Engineer: A histidine at the end of a helix stands out in this site on ClpS, the ATP-dependent Clp protease adapter protein from Nitrospirota. We have a nanobody against it.

Target sequence: MTPLLLPDTRIESREDSQIEQIPLYKIIFLNDDVTTMDFVVKILILVFKREKMTAVRLMLDVHHNGSAVVDVMPLEQAEFRQQQTHSMARKAGYPLRCIIEPA

Starting nanobody: QVQLVESGGGLVQAGDSLRLSCAASGLTSSIILMGWFRQAPGREREFVASITRDGVTAYGTDSVKGRFAISRDNAKNTMYLQMNSLKPEDTAVYYCAANVRNSLNGRYDYWGQGTQVTVSS

A model of the two together, with the target as the first chain:
């Protein structure tokens, strides 16, 4: 559940609240025989807003381990990033897969 | 069209350091990624460390990370693995590998012959 900050601007007054943790989900990239290392780095920068060196390290983890967790976020956000990743990959002709699992 | 030759292996005592070298020759401008792998008898080959042309590194396990350091001298086309605080568990044949293809598939295209590292207690 993503918190929705509609007209109540007092979310910052957390000292009096027991806020349930929003369920978080891992976003996992899978390697394959066609997608390029450069394309994965591009996606991590553009879609996941990772700095260049971090994106390269995550790409290397996907390469060597077959998969890697590249980010963690609430489910709705993860689904948006997954769809954006797949859409960009398919437009570029790549079978890159991005899966979502509970953290 | 890339040749890789490892050197620097040997027999050492636990706690010692060794520095492995991997000299690359041939079409070295095509190398995107270099790495070290190791294989102990009866075990699968294990990823140790890798380094990109621009010096970004990755390490295989937490026990290797912090004791081993990969580096690269692009002018000499040579990659190194500094191994500190060696343990008997580090005993293996160490292989240098190079990736010249841009595919995200875990593969390395060229391999050296390997150099033996033996760590006695």

How do they meet?

Analyst: The structures and outcomes here are computed rather than measured, so every binding effect is a prediction. Numbering is sequential along each chain, with no antibody scheme.

That histidine is the target's His63. The binder's CDR3 hydrogen-bonds to it and to the target's His64, Met37, Asp38, Asp32 and Thr35. Binder Leu104 sits among target Asn31, Met37, Val40, Met59, Val62 and His63, while CDR1 and CDR2 cover target Leu60.

Engineer: What does p.Thr57Asn/p.Asn105Thr do to the binder?

Analyst: Predicted binding is greatly reduced. Binder Thr57 in CDR2 only grazes target Arg57 and Leu60, and Asn105 in CDR3 rests on target Asp33. The variant has no reliable pose, so neither substitution can be singled out.

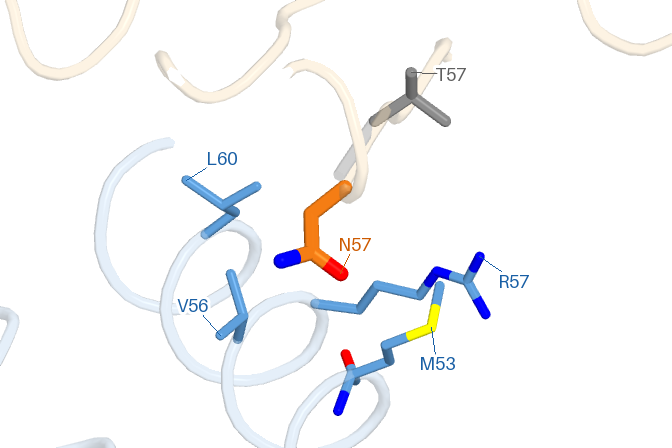
Position 57 with p.Thr57Asn, overlaid on the earlier pose near target Met53, Val56, Arg57 and Leu60, with the old side chain gray, the new one orange and target residues blue. In every panel, a dashed line is a polar contact in that particular model; only those that persist from model to model count as bonds in the text.

Engineer: And p.Leu33Trp/p.Asn99Asp?

Analyst: The pair is predicted to be very harmful, and the binding mode becomes uncertain. Binder Leu33 in CDR1 lies against target Leu60, whereas Asn99 in CDR3 brushes target Met37 and His63. Tryptophan may be too bulky there, but it is not tested alone.

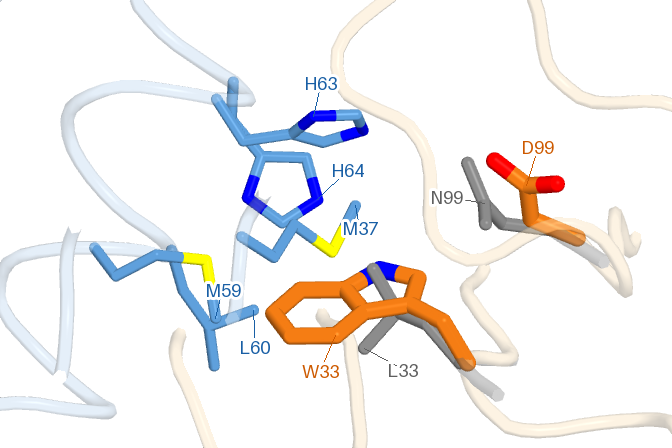
The p.Leu33Trp/p.Asn99Asp variant overlaid on the earlier pose, near target Met37, Leu60 and His63.

Engineer: How does p.Asn102His fare?

Analyst: It is far inferior by the score. Binder Asn102 in CDR3 hydrogen-bonds to target Asp38 and the Met37 backbone. Histidine loses both bonds, keeping only the main-chain link to Met37 and the contact with target Thr36, although binder Ser103 gains a bond to the target's Asp33 backbone. The small amide probably fits this helix start better than a ring.

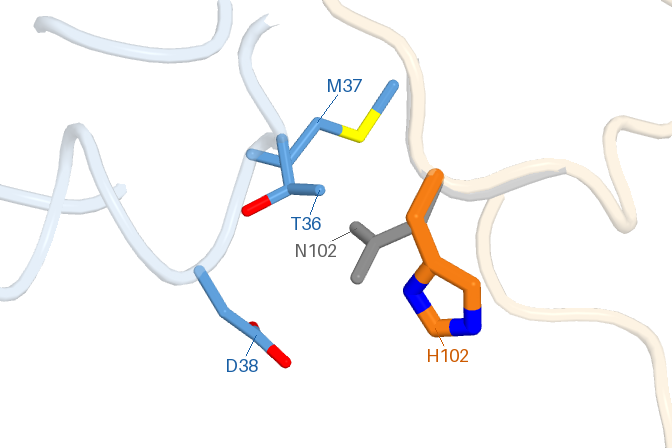
A close-up of p.Asn102His with target Thr36, Met37 and Asp38.

Engineer: What about p.Thr57Val/p.Ser103Arg?

Analyst: Predicted binding is improved, making this the best design so far. Binder Val57 stays as peripheral as threonine. Ser103 in CDR3 hardly meets the target, but arginine lies along target Val34, hydrogen-bonds to its backbone and makes a main-chain bond to target His63. Binder Asn102 loses its packing on target Thr36. Arginine's reach could explain the gain, though valine may contribute.

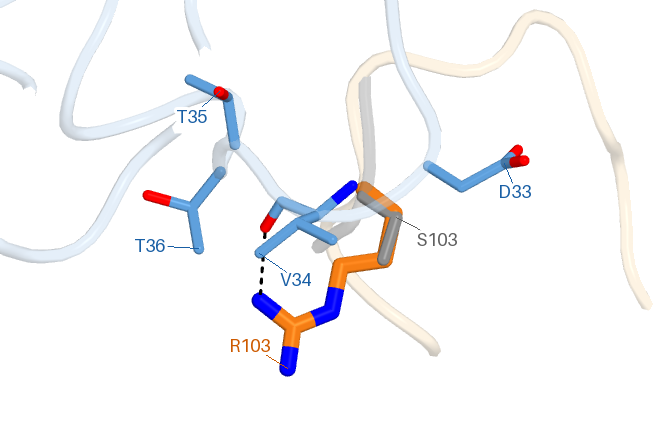
A close-up of p.Ser103Arg with target Asp33, Val34, Thr35 and Thr36.

Engineer: With those carried forward, what does p.Thr52Val/p.Leu104Val do?

Analyst: It is predicted to be harmless but no better, so it is not kept. Binder Val52 in CDR2 adds target Val56 to its Leu60 contact. Val104 retains the main-chain bonds and most of the pocket, trading target Asn31 for Met37. Binder Arg103 and Asn105 lose links to target Asp32, Asp33 and Val34, while Asn105 gains one to His63. Gains and losses may cancel.

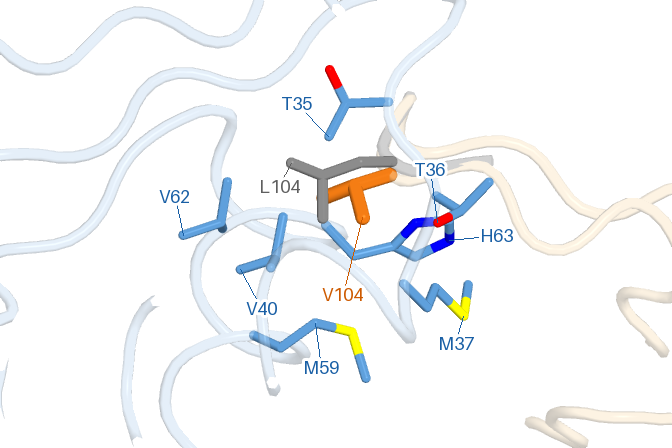
A close-up of p.Leu104Val with target Met37, Val40, Met59, Val62 and His63.

Engineer: What happens with p.Asn99Asp/p.Val100Thr?

Analyst: This pair is superior by the score and becomes the best design so far. The contacts don't explain why. Binder Asp99 just skims target Met37, position 100 in CDR3 has no lasting contact either way, and binder Arg107 loses a bond to target His63. Since Asp99 is acceptable here, Trp33 looks the likelier problem in the earlier pair.

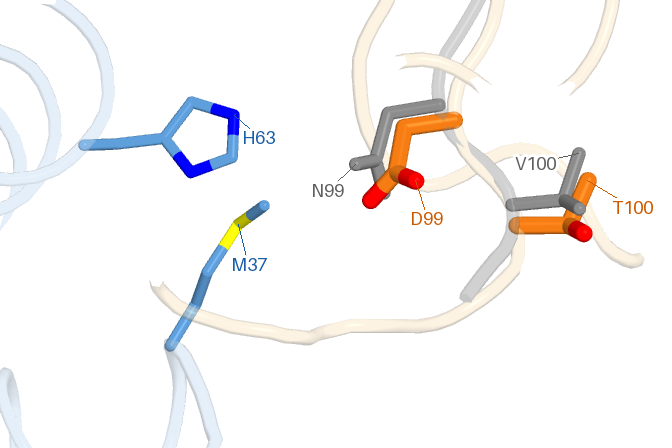
A close-up of p.Asn99Asp/p.Val100Thr with target Met37 and His63.

Engineer: On that background, how does p.Asn102Pro/p.Arg103Ser do?

Analyst: Predicted binding is sharply reduced. Binder Pro102 touches target Thr36 and keeps the main-chain link to Met37, but cannot replace asparagine's bonds to Met37 and Asp38. Ser103 bonds to the target's Asp33 backbone and gives up Val34 and His63. Either loss could matter.

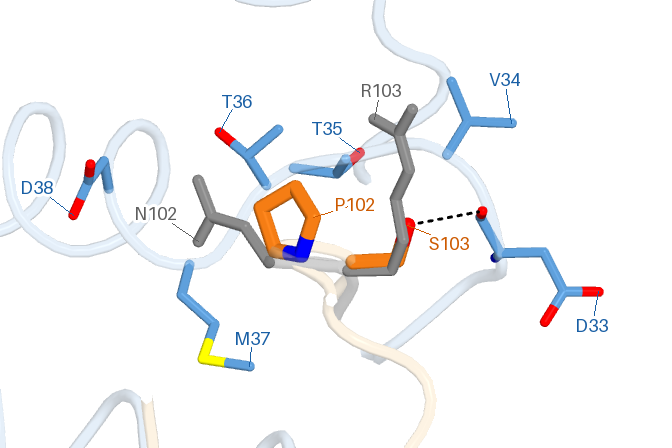
A close-up of p.Asn102Pro/p.Arg103Ser with target Asp33, Val34, Met37 and Asp38.

Engineer: What is the effect of p.Asn105Ser?

Analyst: It is predicted to be harmful. Like asparagine, binder Ser105 lies against target Asp33, and it adds main-chain bonds to target Asp32 and His63. Those contacts do not account for the decline.

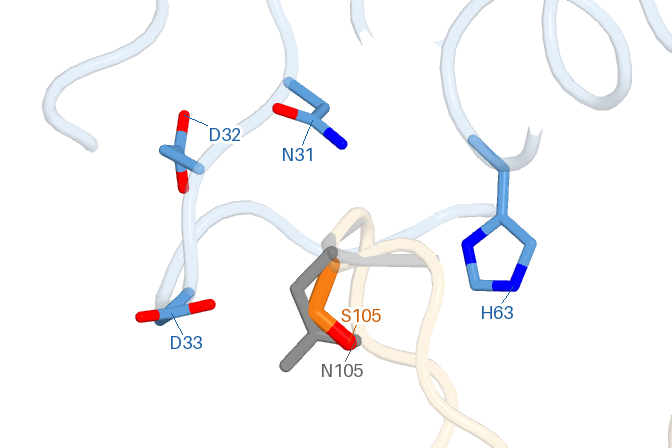
A close-up of p.Asn105Ser with target Asn31, Asp32, Asp33 and His63.

Engineer: And p.Ser50Arg, in CDR2?

Analyst: That is far inferior by the score. Binder Ser50 makes glancing contact with target Leu60 and His64, and with arginine no dependable pose emerges. There may be too little room for a long, charged side chain.

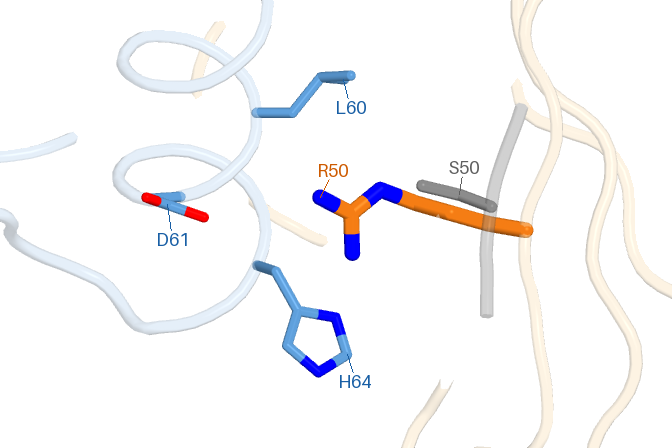
A close-up of p.Ser50Arg with target Leu60, Asp61 and His64.

Engineer: Where does p.Asp54Arg/p.Leu104Tyr lead?

Analyst: To greatly reduced predicted binding, with no trustworthy pose. Binder Asp54 in CDR2 sits near target Lys52, so arginine could introduce repulsion. Tyr104 would bring a hydroxyl into the largely nonpolar pocket that leucine occupies. This trial cannot separate the two.

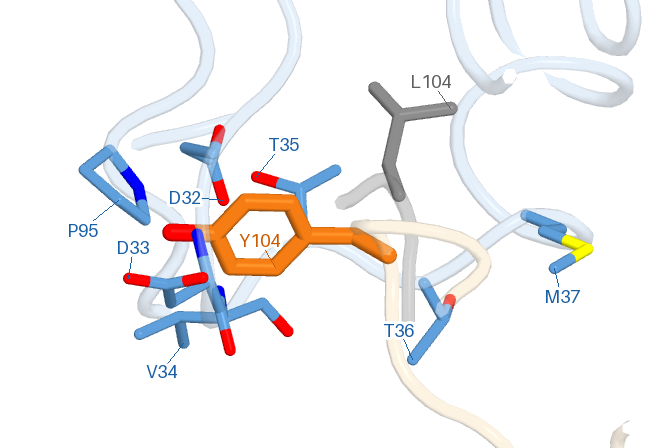
Position 104 with p.Leu104Tyr, overlaid on the earlier pose near target Asp32, Thr35 and Met37.

Engineer: How about p.Tyr108His?

Analyst: It is predicted to be very harmful. Binder Tyr108 in CDR3 both presses against target His64 and hydrogen-bonds to it. The shorter histidine scarcely reaches target His63 or His64. Binder Ser50 picks up packing and a bond to His64, apparently without making up for tyrosine.

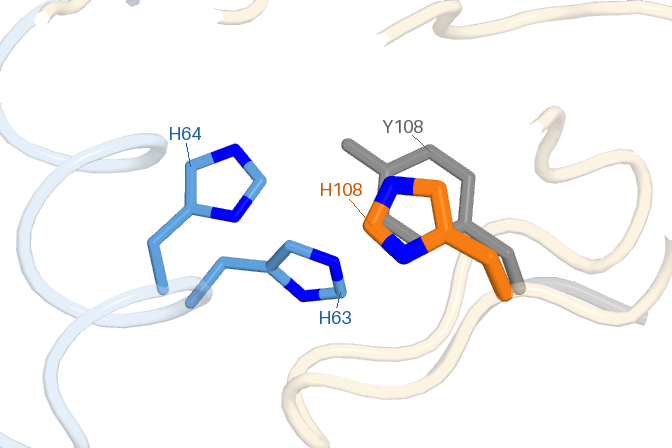
A close-up of p.Tyr108His with target His63 and His64.

Engineer: What comes of p.Gly106Lys?

Analyst: Predicted binding is much reduced. Binder Lys106 in CDR3 keeps both of glycine's main-chain bonds to target His63, and binder Asn105 gains another, so lost contacts are not the explanation. The loop may need a backbone shape that glycine adopts most easily.

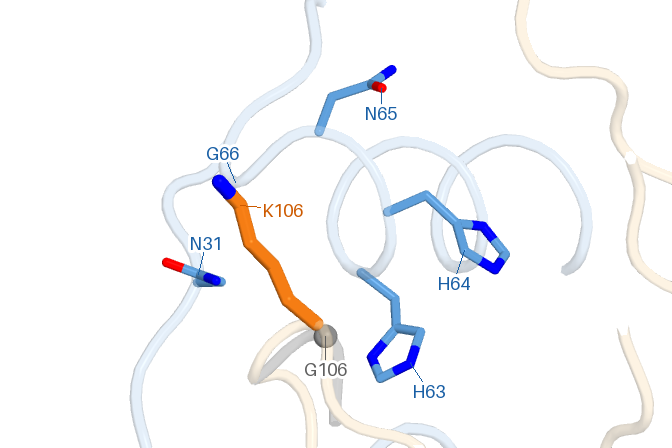
A close-up of p.Gly106Lys with target Asn31, His63, His64 and Asn65.

Engineer: And p.Ser50Lys/p.Asn102Asp?

Analyst: The variant is far inferior by the score, and its placement is unresolved. Binder Lys50 puts another long cation beside target Leu60 and His64. Asp102 replaces a hydrogen-bond donor with a negative charge facing target Asp38. Either could be responsible.

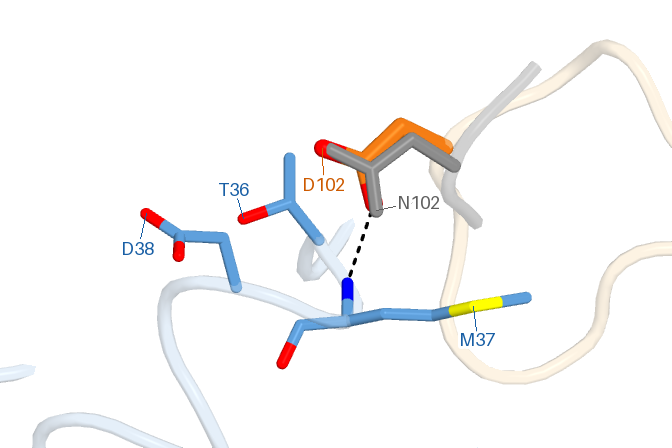
A close-up of p.Asn102Asp with target Thr36, Met37 and Asp38.

Engineer: What does p.Leu104Glu do?

Analyst: It is predicted to be severely harmful. Binder Leu104 nestles against target Val40, Met59 and Val62, whereas glutamate yields no convincing pose. Burying a carboxylate among these nonpolar groups, close to target Asp32, is probably costly.

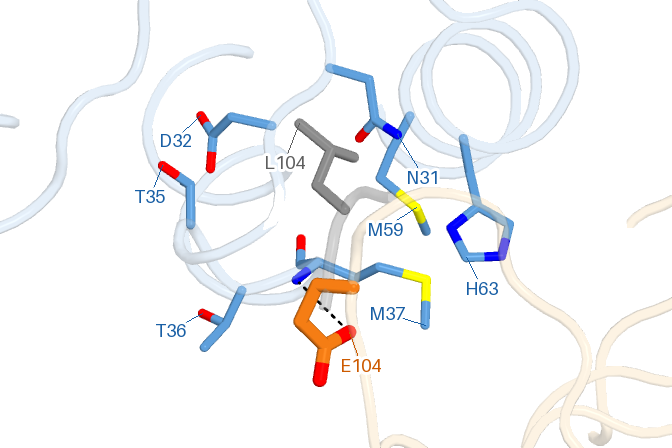
A close-up of p.Leu104Glu with target Asn31, Asp32, Met37, Met59 and His63.

Engineer: What does p.Leu104Phe do?

Analyst: It is predicted to be helpful, and is carried forward as the best design so far. Binder Phe104 keeps leucine's pocket contacts and its main-chain bonds to target Asp32 and Thr35, and also reaches target Leu96. The larger nonpolar ring seems to fill the pocket more fully. The gain comes despite binder Thr52 losing its packing on target Leu60 and Arg103 losing its bond to target His63.

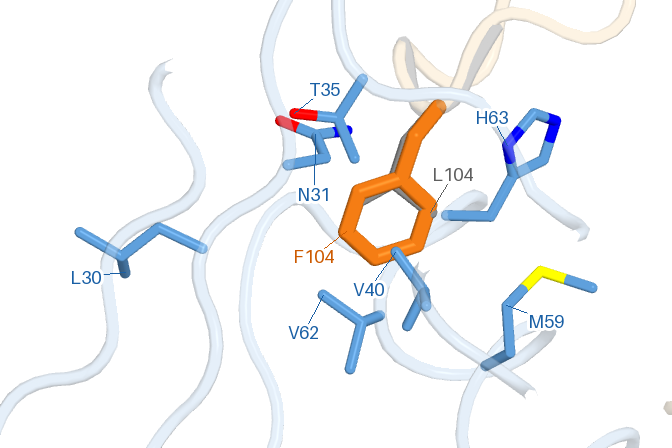
A close-up of p.Leu104Phe with target Leu30, Val40, Met59, Val62 and His63.

Engineer: From there, how does p.Gly106His/p.Tyr108Val fare?

Analyst: Predicted binding is drastically reduced. The pose shifts, and neither new residue holds on to the target, so their links to target His63 and His64 vanish. Binder Asn102 loses its main-chain bond to target Met37, and Phe104 loses target Asp32 and Leu96. Both substituted positions also suffered when changed singly, so both may contribute.

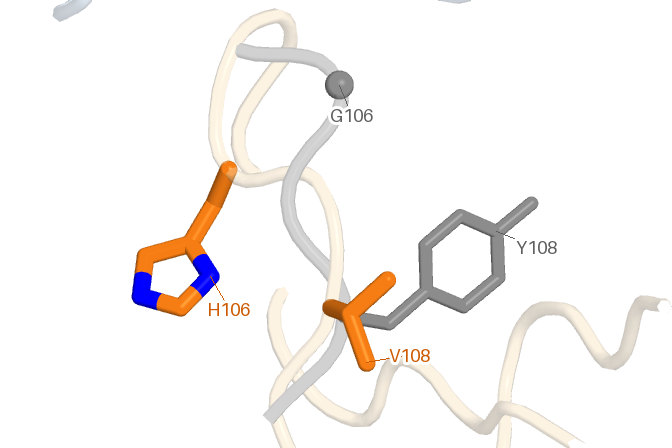
The p.Gly106His/p.Tyr108Val substitutions, with the old binder overlaid on the new pose and no target residue near enough to draw.

Engineer: What about p.Arg103Tyr/p.Phe104Tyr?

Analyst: It is far inferior by the score. Binder Tyr103 swaps arginine's bond to target Val34 for a main-chain bond to His63. Tyr104 stays in the pocket and bonds to the target's Leu30 backbone, but no longer packs against His63. Binder Asn102 loses a bond to target Met37, and Asn105 exchanges bonds to target Asp32 and Asp33 for one to His63. The hydroxyl may displace the loop, though Tyr104 is never tested alone.

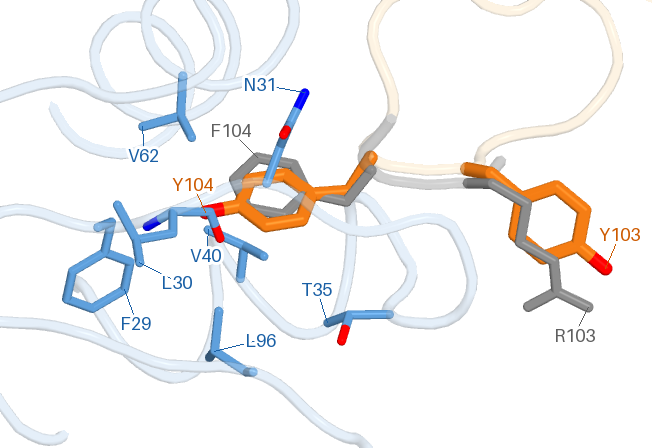
A close-up of p.Arg103Tyr/p.Phe104Tyr with target Leu30, Asn31, Val40, Val62 and Leu96.

Engineer: And p.Ser50Asn?

Analyst: It is predicted to be very harmful. Binder Asn50 still grazes target Leu60 but not His64, and binder Arg103 regains its bond to target His63. Such small changes hardly explain the drop. Together with arginine and lysine, the result suggests that space here is tight.

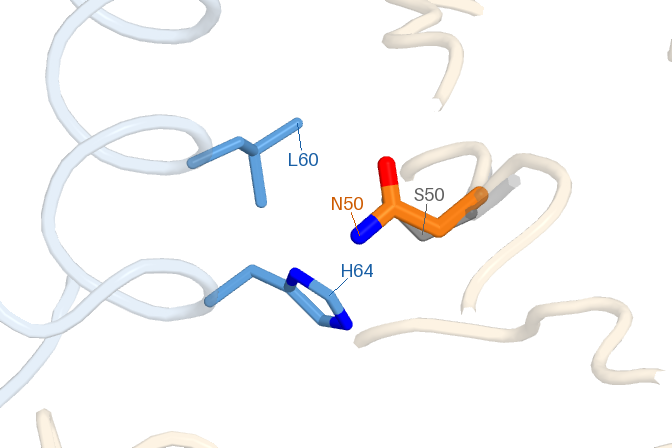
A close-up of p.Ser50Asn with target Leu60 and His64.

Engineer: Which design is best overall?

Analyst: The one carrying p.Thr57Val/p.Asn99Asp/p.Val100Thr/p.Ser103Arg/p.Leu104Phe. Its predicted binding is greatly improved over the start, and its interface is modeled with confidence.

Final nanobody: QVQLVESGGGLVQAGDSLRLSCAASGLTSSIILMGWFRQAPGREREFVASITRDGVVAYGTDSVKGRFAISRDNAKNTMYLQMNSLKPEDTAVYYCAADTRNRFNGRYDYWGQGTQVTVSS

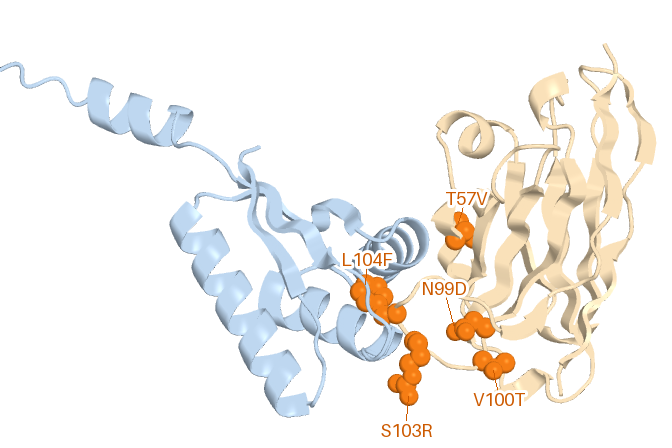
The whole final complex, with the target pale blue, the binder pale orange and side chains that differ from the start as orange spheres.

Engineer: What does this target want from a binder?

Analyst: The predictions favor a CDR3 that places a nonpolar side chain at 104, best of all phenylalanine, in the pocket formed by target Val40, Met59, Val62, His63 and Leu96. Around it they favor binder Asn102 donating hydrogen bonds to target Met37 and Asp38, Asn105 beside target Asp33, Gly106 bonding to target His63, and Tyr108 against target His64. Arg103, reaching the target's Val34 backbone, also belongs to the favored set, although its effect is never isolated.

Outside CDR3, the model keeps binder Leu33 and Ala58 on target Leu60, binder Val56 on target Val56 and Arg57, and framework Phe47 on target His64.

The predictions argue against a buried acid at binder position 104, anything larger than serine at 50, and replacing Asn102, Gly106 or Tyr108. Tyrosine at 104 and tryptophan at 33 are also suspect, though they appear only in paired substitutions.